# Nanobody mutations at a HicB-like antitoxin interface

The target was a bacterial HicB-like antitoxin of toxin-antitoxin system domain-containing protein.

Target sequence: MAKKSMRYTATDGKMVLVLEVAEEGGFTVTAPFIPGLDTEAETLEEAFAMAKDCAAALKSARAQMARRRKRISRSDTR

Starting nanobody, numbered sequentially along the chain: QVQLVESGGGLVQPGRSLRLSCAASGYSFDHRSLAWYRQAPGKQRELVASITSNGMTLYADSVKGRFTISRDNGKNTVYLQMNSLKPEDTAVYYCNVHGLPYWGQGTQVTVSS

All structures and effects on binding described here were predicted by a model, not measured in the laboratory.

## CDR2 against the target's strand and helix

With T52→L/S53→K/M56→G introduced, predicted affinity fell. Binder T52 had rested against target L44 and E45, and M56 against both of these plus D12 and F48, while S53 had no stable partner. The variant could not be placed reliably, perhaps because glycine removed nonpolar packing while leucine crowded the helix.

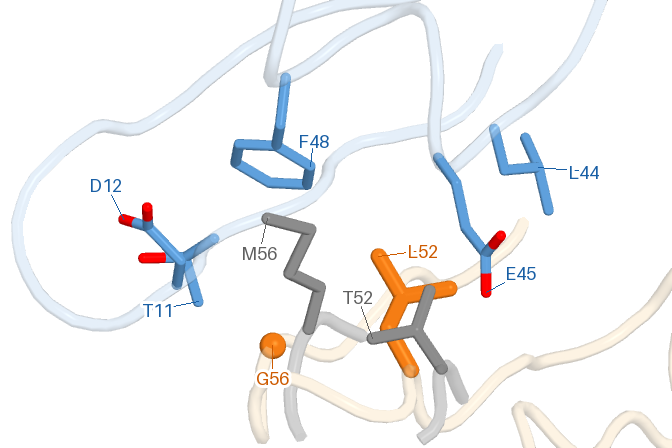
M56→G and T52→L near target D12, L44, E45 and F48, with old side chains gray, new ones orange and target residues blue. Throughout, dashed lines are the polar contacts of just the one model drawn; the discussion ignores those that don't recur across predictions.

Modeling suggested that T57→L/G99→R tightened binding. Binder L57 kept the backbone hydrogen bond to target T11 and added side-chain packing there, a plausible source of the gain. R99 in CDR3, like the glycine, found no steady partner, while framework D61 gained a hydrogen bond to the backbone of target T9. This variant became the template, the design on which further mutations were made.

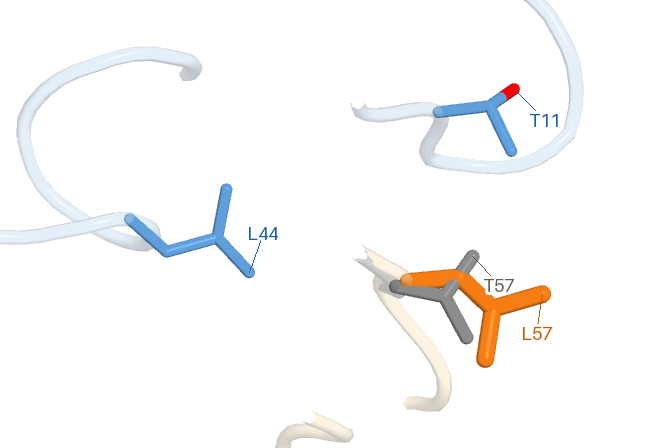
T57→L beside target T11 and L44.

The M56→N/H98→R variant was expected to bind far less tightly than the template. No dependable pose emerged. Binder H98 had only grazed target T43, so the likelier cause was a polar amide replacing methionine beside target L44 and F48.

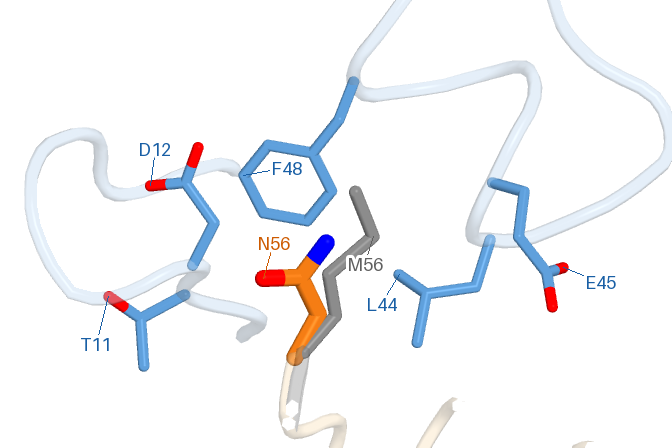
M56→N, overlaid on the template's pose, near target D12, L44 and F48.

With G55→S/L58→Y/Y59→F introduced, computed affinity dropped sharply. The binding mode became uncertain. Binder G55 had merely brushed target T11, and Y59 had bonded to target T9 through backbone atoms that phenylalanine shares. L58 had nestled among target Y8, A10 and L44, where an aromatic ring may not have fitted.

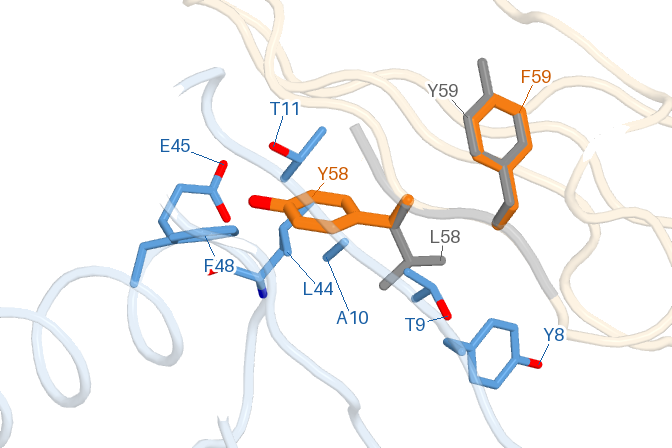
L58→Y and Y59→F, overlaid on the template's pose, near target Y8, T9, A10 and L44.

## CDR1 and CDR2 positions 56 to 59

The modeled complex indicated that F29→I/R32→D/M56→A strengthened binding, and the variant became the template. Neither CDR1 position touched the target consistently before or after. Binder A56 still met target D12 and F48 but no longer reached L44 or E45. A methyl group apparently sufficed, although the contacts did not explain the gain.

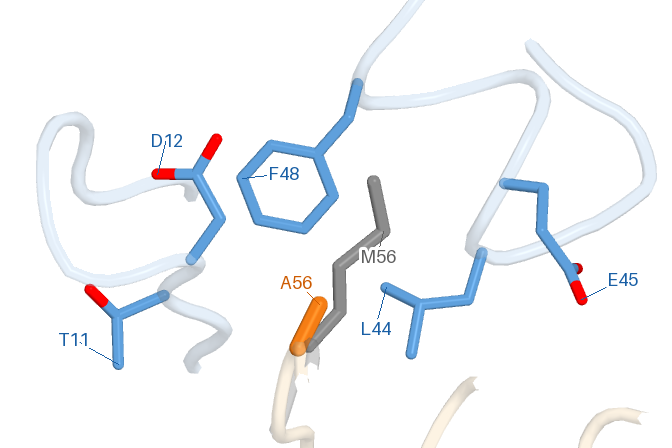
M56→A near target D12, L44, E45 and F48.

The L57→T/L58→Y variant was predicted to bind much more weakly than the template. Its position on the target was unresolved. Threonine at 57 had supported the backbone bond to target T11 in the starting design, so suspicion again fell on tyrosine in the space bounded by target Y8, A10 and L44.

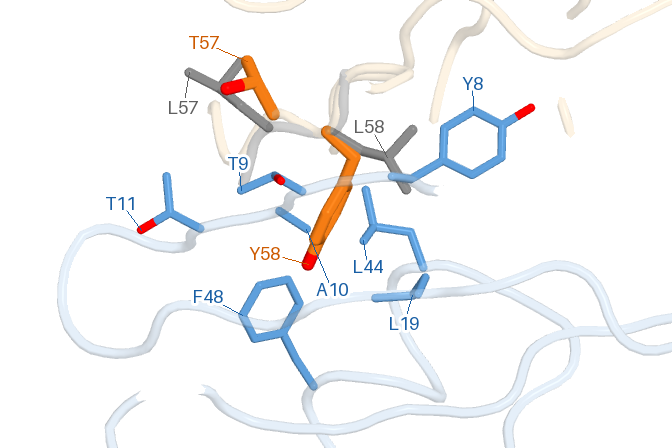
L58→Y and L57→T, overlaid on the template's pose, near target Y8, A10, T11 and L44.

With S33→K/L57→H/Y59→G introduced, predicted affinity fell steeply. In the template, binder S33 was hydrogen-bonded to target E45, while L57 and Y59 paired with the backbone of target T11 and T9. The variant had no trustworthy pose. Glycine may have loosened the paired strand, or lysine may have been too long to replace serine.

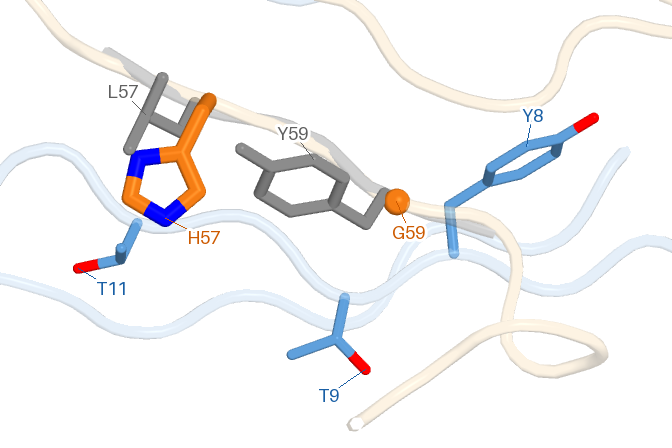
L57→H and Y59→G beside target Y8, T9 and T11.

## CDR3 and CDR2 around target E45

The model suggested that H98→Q/L100→G/P101→N tightened binding, and these mutations were carried forward. Binder Q98 lay against target T43, as histidine had, and added a hydrogen bond to target E45, whose carboxylate suits an amide donor. Positions 100 and 101 still lacked steady contacts, while framework E46 newly touched target M6. The new bond may have helped, but it was not tested alone.

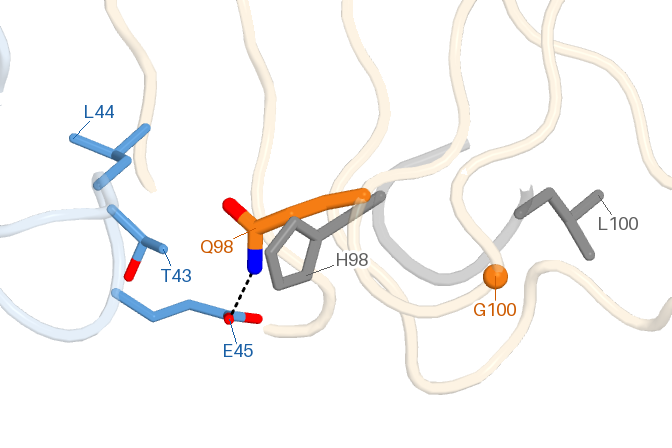
H98→Q and L100→G near target T43, L44 and E45.

The S50→K/T52→R/S53→T variant was expected to bind far less tightly than the template. It could not be docked convincingly. Binder S50 had skimmed target L44, T52 had packed on target L44 and E45, and S53 had no regular partner. Two long, charged side chains probably fitted poorly beside the leucine, despite the neighboring glutamate.

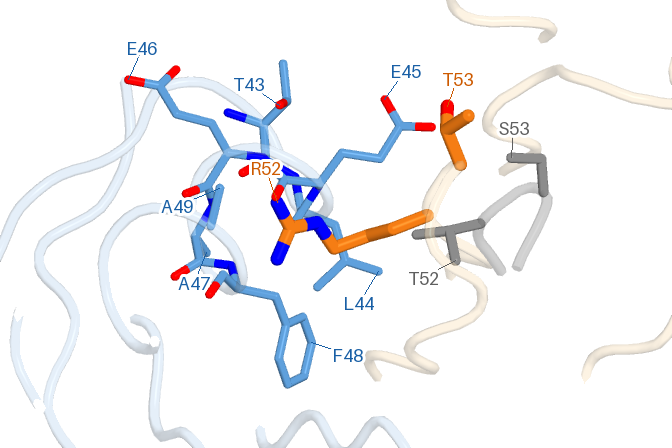
T52→R and S53→T, overlaid on the template's pose, near target L44, E45 and F48.

With A56→S/L57→E introduced, computed affinity declined. Binder S56 still contacted target D12 and F48, and E57 kept the backbone bond to target T11, but Q98 lost its bond to target E45. A hydroxyl beside the phenyl ring, or added negative charge near target D12, may have been unfavorable.

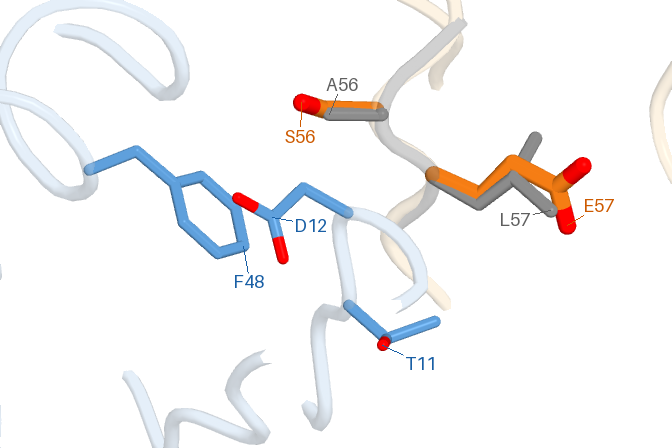
A56→S and L57→E near target T11, D12 and F48.

The modeled complex indicated that A56→S/L57→E/Q98→R loosened binding relative to the template. Positions 56 and 57 kept their contacts, and binder R98 stayed against target T43 while forming a salt bridge with target E45. Since this variant differed from the preceding one only at 98, the ion pair evidently could not offset the polar CDR2 mutations.

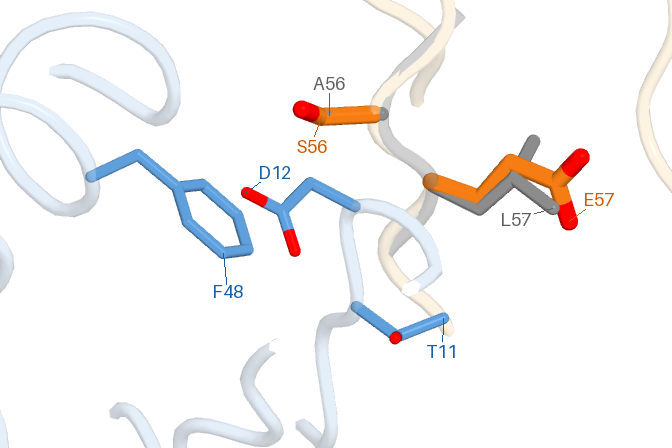
A56→S and L57→E near target T11, D12 and F48, in the variant also carrying Q98→R.

The G55→L/L57→T/Q98→R variant was predicted to bind about as well as the template, which was retained. Binder position 55 made no lasting contact with either residue, T57 preserved the backbone bond to target T11, and R98 again paired with target E45. Threonine and arginine thus appeared tolerable, pointing back to L58→Y and M56→N in the earlier variants that contained them.

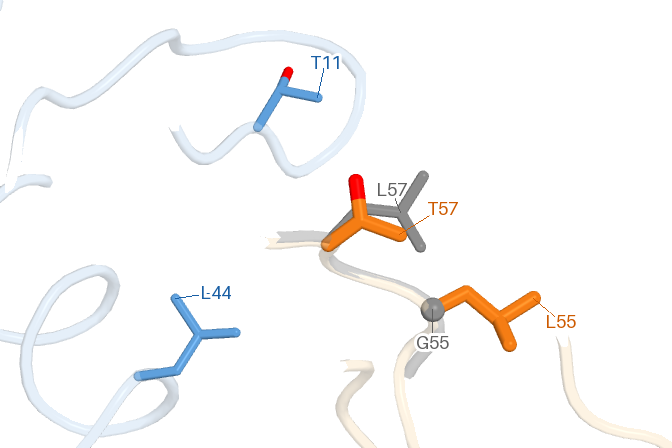
L57→T and G55→L near target T11 and L44.

## The nonpolar patch and its rim

With L58→R/Y59→F/Q98→M introduced, predicted affinity fell markedly. No reliable complex was obtained. Arginine would bring bulk and charge to the site formed by target Y8, A10 and L44, and methionine could not replace the hydrogen bond from binder Q98 to target E45. The role of F59 remained unclear.

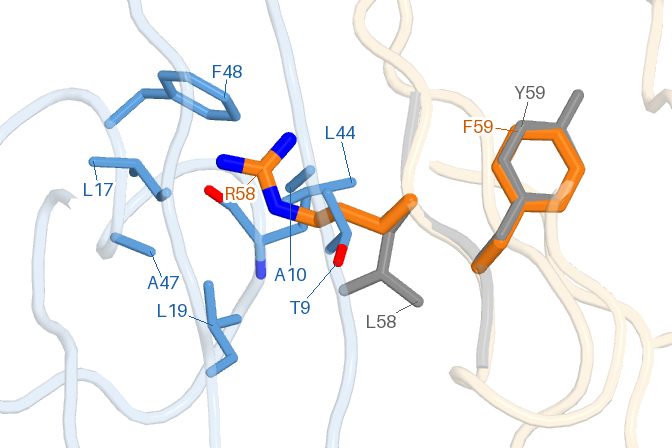
L58→R and Y59→F, overlaid on the template's pose, near target T9, A10, L19 and L44.

Modeling suggested that D32→N/S33→H/L58→Y greatly weakened binding. The pose was again indeterminate. Binder D32 had no steady contact to lose, but the mutations replaced both the serine bonded to target E45 and the leucine against target Y8, A10 and L44. Tyrosine at 58 was a recurring suspect, though never isolated.

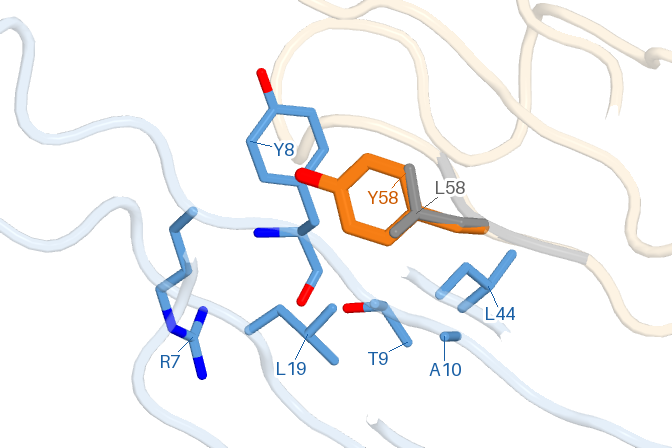
L58→Y, overlaid on the template's pose, near target Y8, A10 and L44.

The S33→G/A56→V variant was expected to bind much less tightly than the template. Binder V56 reached target L44 as well as D12 and F48. However, G33 lost the hydrogen bond to target E45, and Q98 disengaged from target T43 and E45. The missing hydroxyl, or a shift caused by branched valine, may have undone this polar network.

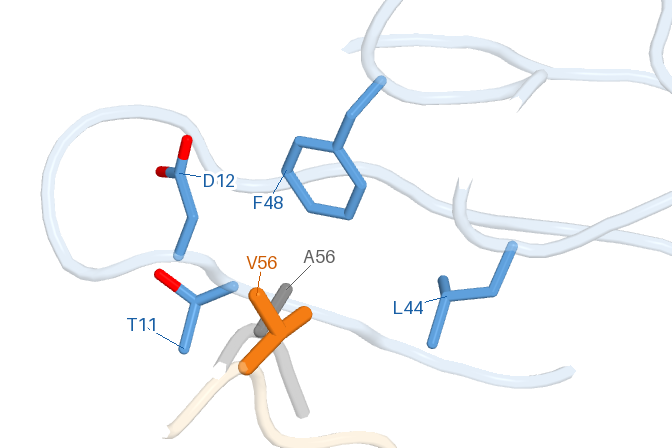
A56→V near target D12, L44 and F48.

With T52→I/A56→Y/Y59→H introduced, computed affinity dropped substantially. The model settled on no clear arrangement. Isoleucine removed a hydroxyl beside target L44 and E45, and a rigid tyrosine may have crowded target D12 and F48, where flexible methionine had fitted. Histidine could in principle have kept the backbone bond to target T9.

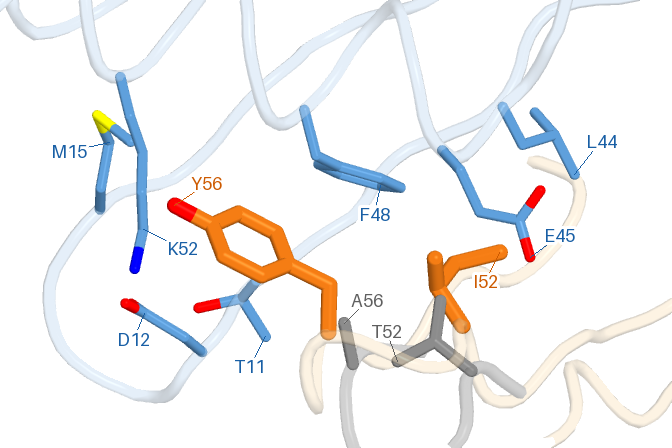
A56→Y and T52→I near target D12, L44, E45 and F48.

## The assembled interface

The best design combined T57→L/G99→R, F29→I/R32→D/M56→A and H98→Q/L100→G/P101→N. It had a confidently modeled interface and was predicted to bind far better than the starting nanobody.

Final sequence: QVQLVESGGGLVQPGRSLRLSCAASGYSIDHDSLAWYRQAPGKQRELVASITSNGALLYADSVKGRFTISRDNGKNTVYLQMNSLKPEDTAVYYCNVQRGNYWGQGTQVTVSS

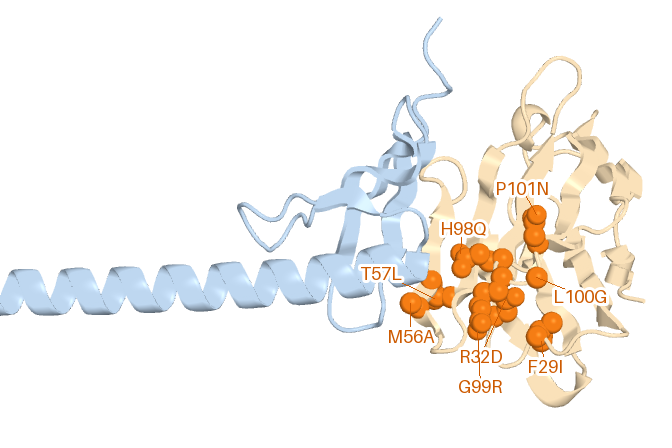
The final complex, with the target pale blue, the binder pale orange and side chains differing from the start as orange spheres.

The predictions favored backbone pairing of binder L57, Y59 and D61 with target T11, T9 and R7. Unchanged framework residues supported it: D61 formed a salt bridge with target R7, K64 bonded to target T9, L47 and A60 lay against target Y8, and E46 met target M6.

Beside this strand, they favored compact side chains on the binder: leucine at 58 against target Y8, A10 and L44, alanine at 56 against target D12 and F48, and threonine at 52 against target L44 and E45. Leucine or threonine suited position 57. Target E45 was best served by hydrogen-bond donors, serine at 33 and glutamine or arginine at 98.

Because mutations always came in groups, the cautions were inferences. The predictions disfavored variants with larger residues at 52 or 58, with glycine, polar, branched or aromatic residues at 56, with glutamate or histidine at 57, or with S33 or Y59 replaced.